User: How does an antibody grip a surface where arginines and lysines crowd around exposed hydrophobic side chains? The target is a WYL domain-containing protein from Halalkalibacter.

Target sequence: MEQLLKNSIKEKRMLEMIYQAADGSLSQRIVRIKTFNELHVVAYCYERKGFRMFRLDRILSVQYVRGNREKQVY

Starting Fv: VH: EVQLVESGGGLVQPGGSLRLSCAASGYTISNYFTHWVRQAPGKGLEWVGYNLHAIDETNYNEKFKGRFTISSDKSKNTAYLQMNSLRAEDTAVYYCSRLYEDNEFDYWGQGTLVTVSS VL: DIQMTQSPSSLSASVGDRVTITCRASQAISSYLAWYQQKPGKAPKLLIYSASSLETGVPSRFSGSGSGTDFTLTISSLQPEDFATYYCQEDYGDPWTFGQGTKVEIK

This is the structural model for those sequences.
């Protein structure tokens, strides 16, 4: 996961994230990663229309959004 | 223990300025948002703005833009709210708060009272 | 800007009663809504996030429901310590807005 996050920042690509809330419920997020550390990811969340912080230990999966490098302007 | 302590409130005349401080302990502010929320006496809560310290992003309720400035000093683990051109309607208790997306932890300071009166 | 309207503005209830507070958003906000409790002289305390998720350490008598524009906070059996003002807050986008509050008074 860490290497994908680093690469996505370098390449300015959007990621699809599966995030688990404290109650165990899952949500899909489309994000542009800005930075991260051992505890958190700071990203622009397109659904929420703003920057959000995600706990790293609650990110179940990330992958590149298919064919959408052109949307990097967000 | 996570703790936020606001300070710098007091009595000020209309047109004056105040700088509020939010000292954080038990965590590093550079990993979080710091929000400012105010509450006029007998009224509800009103969002003022935030600082996302990791990327130096600030955002304001449009109502306060141009008069209020949010900043921080990471070396002191402290956020600031600079309020200029104060008006009587700015009289309120000002809180700082730390919030996450999906809010597992929500910590608020005790608030600091700002009174704008001639 | 999204406006949040709470109902009722105040209520009186007895210990043990079921209490229901509603919050309506001026536009759809999915489930991006939080509920806060505020006691006199204290800072607000988060109860519910994402419309229905209970914050850690909050008693299970509190529950939230709803999505879109209509949301409900329920206290299933009111306790003396639940005397407070309750606020909903949308976190759908910036700016963030709060409801005007609902004051719960114990008879």
């Amino acid at each position: 996961m860490e290497q994908l996050l680093k690469n996505s920042i370098k390449e300015k690509r959007m990621l699809e994230m599966i995030y688990q809330a404290a109650d165990g419920s899952l949500s899909q997020r489309i994000v542009r990663i800005k930075t991260f550390n051992e505890l958190h990811v700071v990203a622009y969340c397109y659904e929420r229309k703003g920057f959000r912080m995600f706990r790293l230990d609650r990110i179940l999966s990330v992958q590149y959004v298919r064919g959408n490098r052109e949307k990097q302007v967000y | 223990e996570v703790q936020l302590v606001e300070s710098g409130g007091g009595l000020v005349q209309p047109g004056g300025s105040l700088r509020l401080s939010c000292a954080a302990s038990g965590y590093t502010i550079s990993n979080y948002f710091t929000h400012w929320v105010r509450q006029a006496p007998g009224k509800g809560l009103e969002w003022v703005g935030y600082n996302l310290h990791a990327i130096d992003e600030t955002n304001y309720n449009e109502k306060f833009k141009g008069r209020f400035t949010i900043s921080s000093d990471k070396s002191k683990n402290t956020a600031y709210l600079q309020m200029n051109s104060l008006r009587a309607e700015d009289t309120a208790v000002y809180y700082c708060s730390r919030l996450y997306e999906d809010n597992e932890f929500d910590y608020w300071g005790q608030g600091t009272l700002v009174t704008v009166s001639s | 800007d999204i406006q949040m309207t709470q109902s009722p503005s105040s209520l009186s209830a007895s210990v043990g009663d079921r209490v229901t507070i509603t919050c309506r958003a001026s536009q759809a906000i999915s489930s991006y809504l939080a509920w806060y409790q505020q006691k006199p002289g204290k800072a607000p305390k988060l109860l519910i996030y994402s419309a229905s998720s209970l914050e850690t350490g909050v008693p299970s008598r509190f529950s939230g429901s709803g999505s879109g524009t209509d949301f409900t906070l329920t206290i299933s059996s009111l306790q003396p310590e639940d005397f407070a003002t309750y606020y909903c807050q949308e976190d759908y986008g910036d700016p963030w807005t709060f409801g005007q509050g609902t004051k719960v008074e114990i008879k």

Advisor: It has to balance charge pairing against nonpolar contact. All structures and outcomes here are computed, not measured. Numbering is sequential along each chain; binder residues are marked heavy or light, and the rest are the target's.

User: Heavy I55 rests on K34, V42 and F51, heavy D102 meets Y19 and pairs with R29, and light Y32 contacts E47 and R48. Would heavy I55→E/heavy D102→W/light Y32→H outcompete the starting baseline?

Advisor: No, it is predicted to lose. The candidate cannot be placed reliably, so contacts cannot explain why.

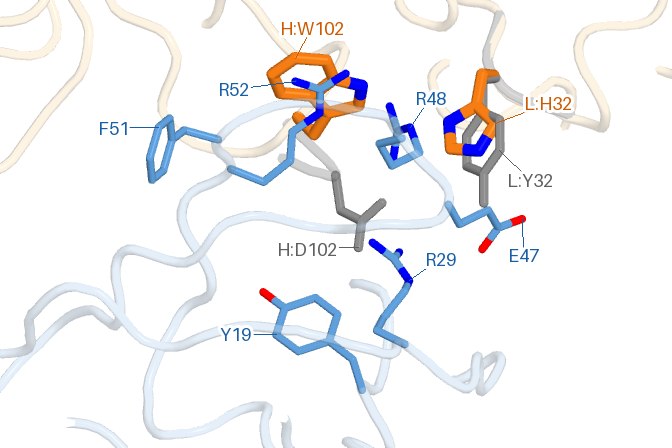
Heavy D102→W/light Y32→H overlaid on the earlier pose near Y19, R29, E47 and R48, with old side chains gray, new ones orange and target residues blue. Each close-up shows one of several predicted models, with close polar atoms joined by dashes; the text goes by what most predictions agree on, which may be fewer bonds.

User: Light D91 forms a salt bridge with R48. Should light D91→G go into affinity maturation?

Advisor: It is optional; predicted binding seems unaffected. Glycine keeps a backbone hydrogen bond to R48, so the bridge looks dispensable.

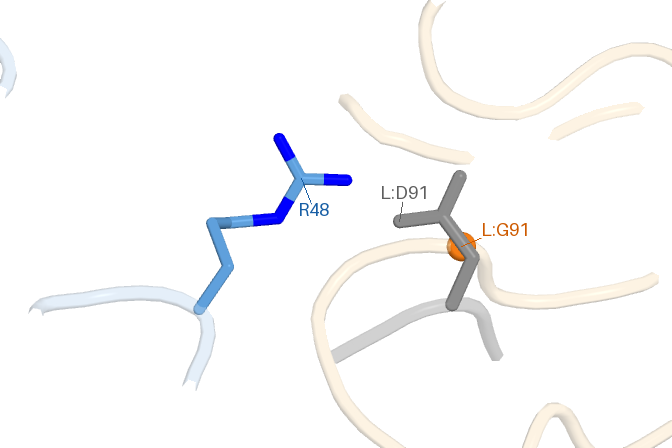
Light D91→G beside R48.

User: Light S53 hydrogen-bonds to D23. How does light S53→N compare with the baseline?

Advisor: It probably matches it. Asparagine keeps that bond, so either small polar residue seems to serve.

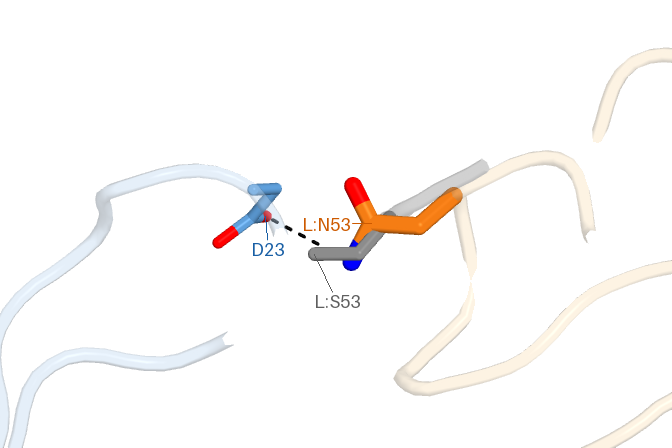
Light S53→N beside D23.

User: Heavy N31 contacts N37 and H40, heavy L52 lies against F51 and M53, and light S31 has no steady partner. Is the effect of heavy N31→S/heavy L52→V/light S31→K positive, negative or null?

Advisor: Strongly positive for predicted affinity, making this the baseline. Serine grazes M53, valine keeps F51, and lysine brushes D23 and S25. Heavy F33 gains V42, while heavy Y50 meets F51 and bonds to its backbone. The smaller valine may let its neighbours settle closer, but no mutation is isolated here.

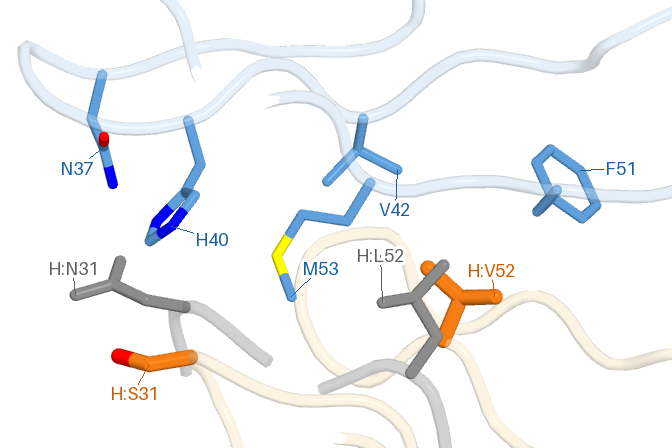
Heavy L52→V/heavy N31→S near N37, H40, F51 and M53.

User: Heavy F33 covers V42, F51, R52 and M53, heavy E101 pairs with R55, and light W96 leans on R52. Does the binder attach better after heavy F33→Y/heavy E101→R/light W96→E?

Advisor: No, far less well in the model. Tyrosine keeps the old contacts, but arginine only skims M53 and glutamate has no steady partner. Repulsion from R55 and lost aromatic contact with R52 may both contribute.

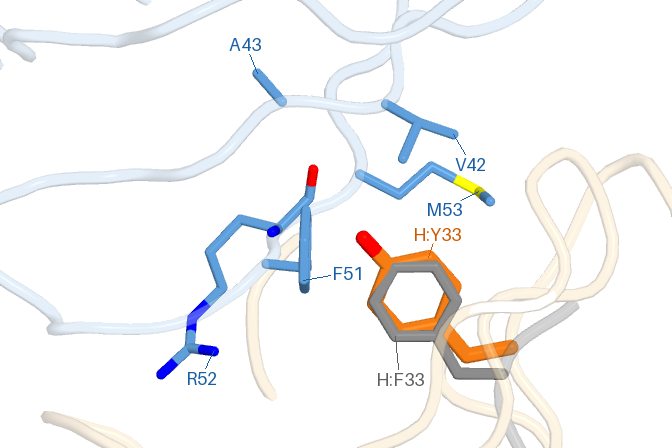
Heavy F33→Y against V42, F51, R52 and M53.

User: Heavy S31 grazes M53. Does the reversion heavy S31→N enhance binding?

Advisor: No, predicted binding is essentially unaltered. Asparagine only brushes N37 and M53. The earlier gain therefore probably comes from heavy L52→V, light S31→K or both.

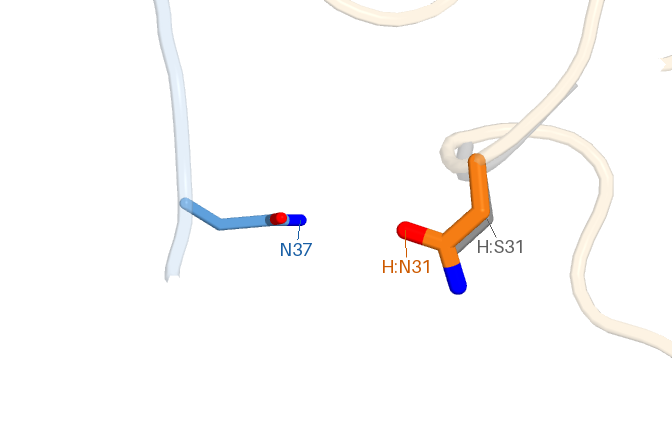
Heavy S31→N near N37.

User: Light G93 makes faint contact with R48 and R52. Would light G93→Q outcompete the baseline?

Advisor: Yes, it is predicted to, and it becomes the baseline. Glutamine hydrogen-bonds to the E47 backbone and lies along R48 and K49, apparently filling space that glycine leaves empty.

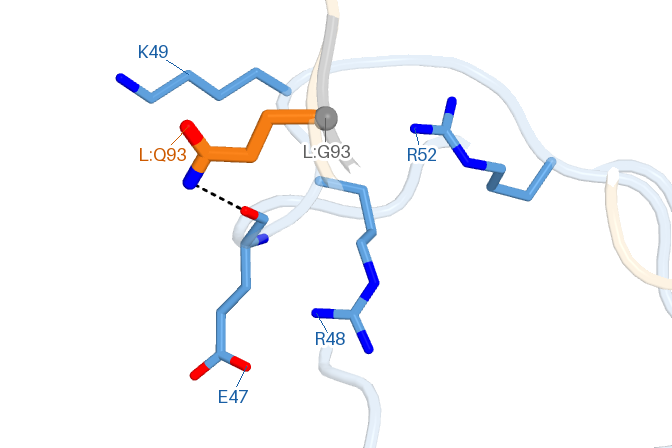
Light G93→Q among E47, R48, K49 and R52.

User: Heavy N103 skims R52, and light W96 rests on it. Should heavy N103→Y/light W96→Y go into maturation?

Advisor: Optional, with little predicted change. Heavy Y103 merely grazes A22. Light Y96 keeps a ring against R52 and adds a hydrogen bond, so it seems a fair substitute.

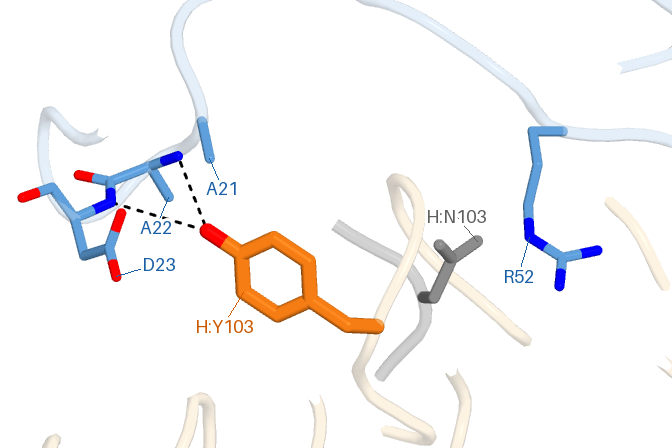
Heavy N103→Y near A22, D23 and R52.

User: Heavy F33 covers the patch around F51, heavy Y50 meets F51 and bonds to its backbone, and light Y32 bonds to R48. Evaluate heavy F33→N/heavy Y50→F/light Y32→F.

Advisor: It is predicted to underperform by a wide margin. Heavy N33 only brushes M53, heavy F50 hardly reaches F51, and light F32 meets R48 without bonding. Losing a ring and both hydroxyls probably costs nonpolar contact and polar anchoring together.

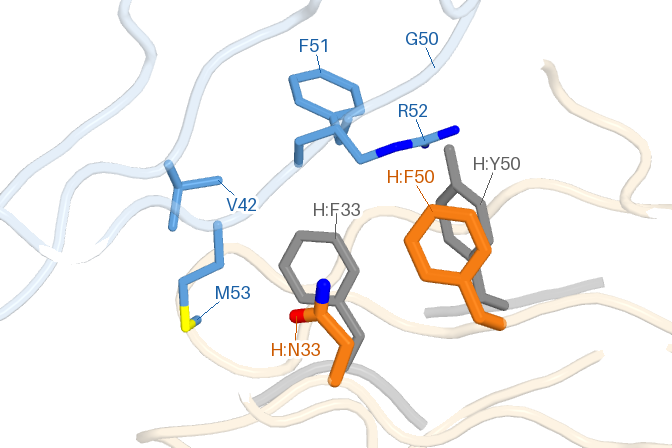
Heavy F33→N/heavy Y50→F near V42, F51, R52 and M53.

User: Heavy Y50 holds F51, and heavy E101 pairs with R55 and R58. What is the effect of heavy Y50→R/heavy E101→D?

Advisor: Negative, by prediction. Aspartate keeps the R58 bridge and bonds to Y19, but loses the R55 bridge. Arginine gives up F51 and sits near R52, where like charges probably repel.

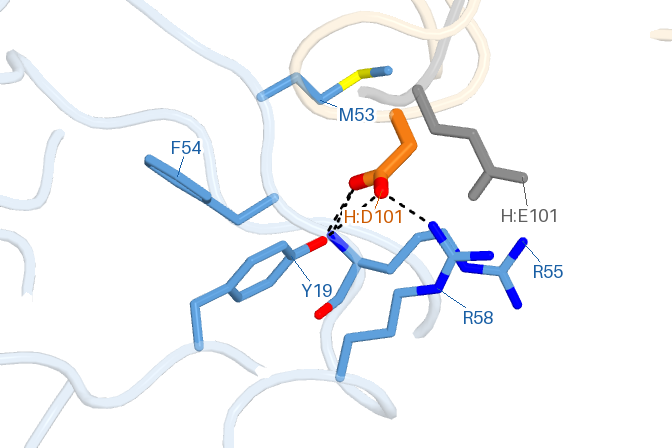
Heavy E101→D near Y19, R55 and R58.

User: With heavy F33 spanning V42, F51, R52 and M53, and heavy Y50 bonded to F51, does heavy F33→L/heavy Y50→F improve attachment?

Advisor: No, modelled attachment is much weaker. Leucine finds no steady contact, and phenylalanine only skims F51 and R52. Hydrophobicity alone seems insufficient, though the ring's and the hydroxyl's contributions cannot be separated.

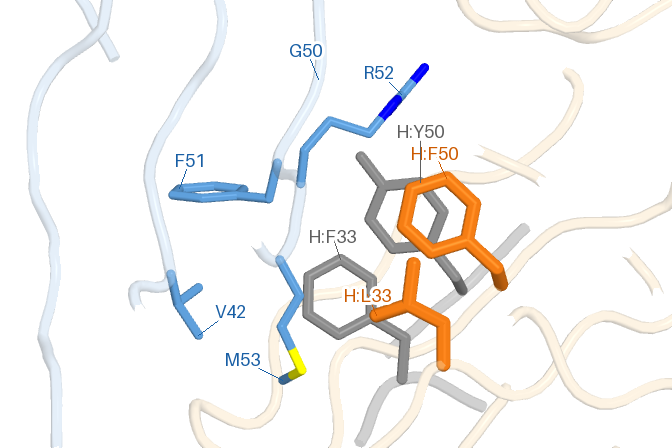
Heavy F33→L/heavy Y50→F near V42, F51, R52 and M53.

User: Heavy I55 rests on K34, T35 and F51, and light S53 grazes D23. Does heavy I55→E/light S53→R enhance binding?

Advisor: No, it reduces predicted binding. Arginine meets D23 without a salt bridge. Glutamate keeps K34 and T35 but loses F51, which may prefer a nonpolar neighbour. A new bridge from heavy E57 to K34 does not compensate.

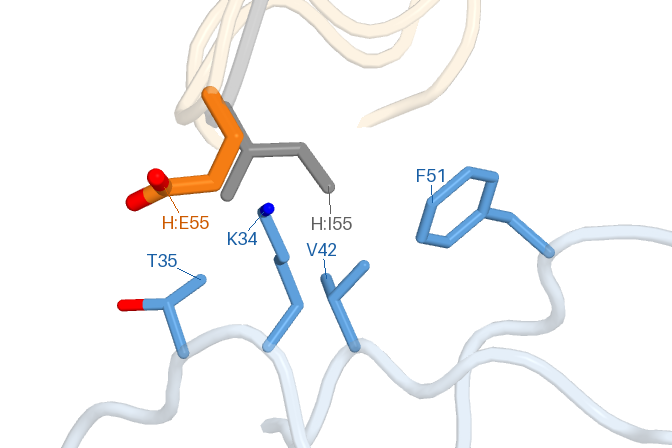
Heavy I55→E near K34, T35, V42 and F51.

User: Heavy E57 lies against F51. Light D94 pairs with R52, touches K49 and bonds backbone to backbone with R48. Would heavy E57→M/light D94→Q beat the baseline?

Advisor: No, it is expected to lose heavily. Methionine keeps F51, while glutamine retains only the backbone bond. Light D91 and light Y92 also lose their bonds to R52, so the aspartate may organise this loop, though it is not changed alone.

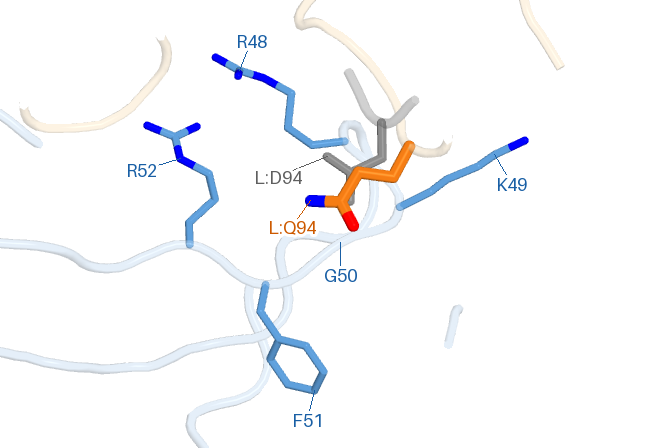
Light D94→Q near R48, K49 and R52.

User: Heavy E101 bridges to R55 and R58, and heavy F105 has no steady target contact. Should heavy E101→L/heavy F105→L go into maturation?

Advisor: Yes; it boosts predicted binding and becomes the baseline. Heavy L101 lies against M53, F54 and R55, and heavy N59 gains a bond to the K49 backbone. Nonpolar contact may be worth more here than exposed salt bridges, although heavy L105, still off the target, could help indirectly.

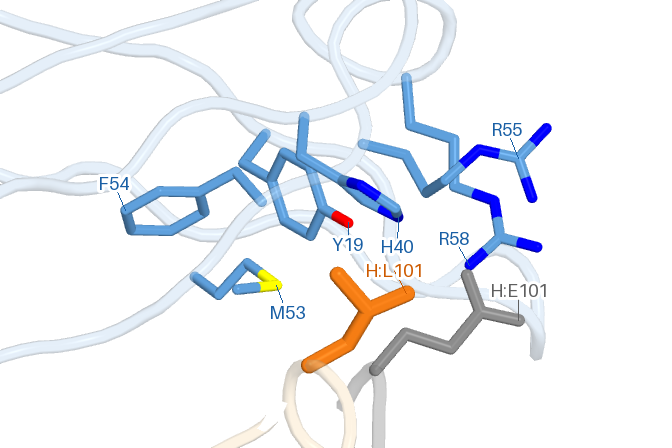
Heavy E101→L near M53, F54, R55 and R58.

User: Heavy T58 grazes F51, and light E55 has no steady partner. How does heavy T58→A/light E55→Q compare?

Advisor: It probably matches the baseline. Neither new residue engages the target, suggesting both positions are peripheral.

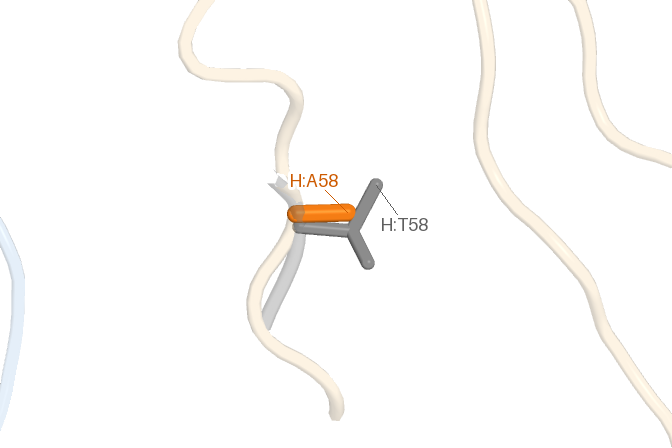
Heavy T58→A, with no target residue close enough to draw.

User: Light D91 now bonds to R52 through its backbone. Is light D91→G positive, negative or null here?

Advisor: Null, by prediction. Glycine keeps that bond, so the side chain again looks unnecessary.

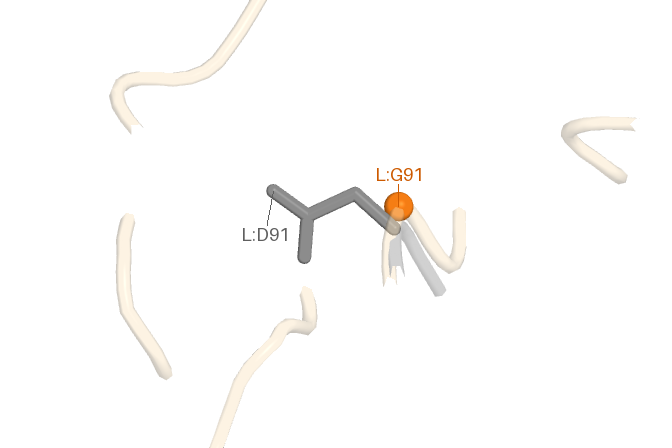
Light D91→G, with no target residue near enough to show.

User: Which design comes out best, and what does this target want?

Advisor: The best carries heavy N31→S/L52→V/E101→L/F105→L and light S31→K/G93→Q, and is predicted to bind far better than the start.

Final Fv: VH: EVQLVESGGGLVQPGGSLRLSCAASGYTISSYFTHWVRQAPGKGLEWVGYNVHAIDETNYNEKFKGRFTISSDKSKNTAYLQMNSLRAEDTAVYYCSRLYLDNELDYWGQGTLVTVSS VL: DIQMTQSPSSLSASVGDRVTITCRASQAISKYLAWYQQKPGKAPKLLIYSASSLETGVPSRFSGSGSGTDFTLTISSLQPEDFATYYCQEDYQDPWTFGQGTKVEIK

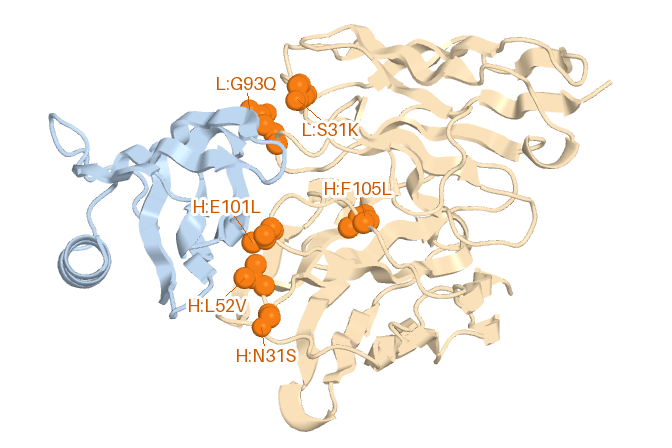
The final complex, target pale blue and binder pale orange, with mutated side chains as orange spheres.

The predictions favor nonpolar cover over F51, M53 and F54: an aromatic ring at heavy 33, tyrosine at heavy 50 to reach the F51 backbone, and aliphatic heavy V52, I55 and L101. Heavy Y100 adds a bond to H40. Along E47, R48, K49 and R52, they favor hydrogen bonding from light Y32, Y92 and Q93, with an acid at light 94 facing R52. Light K31 pairs with D23.

Heavy 31 and 58 and light 91 appear tolerant. The predictions argue against arginine at heavy 50 or 101, glutamate at heavy 55, losing the heavy F33 ring or heavy Y50 hydroxyl, and neutralising light D94, though each warning rests on combined mutations.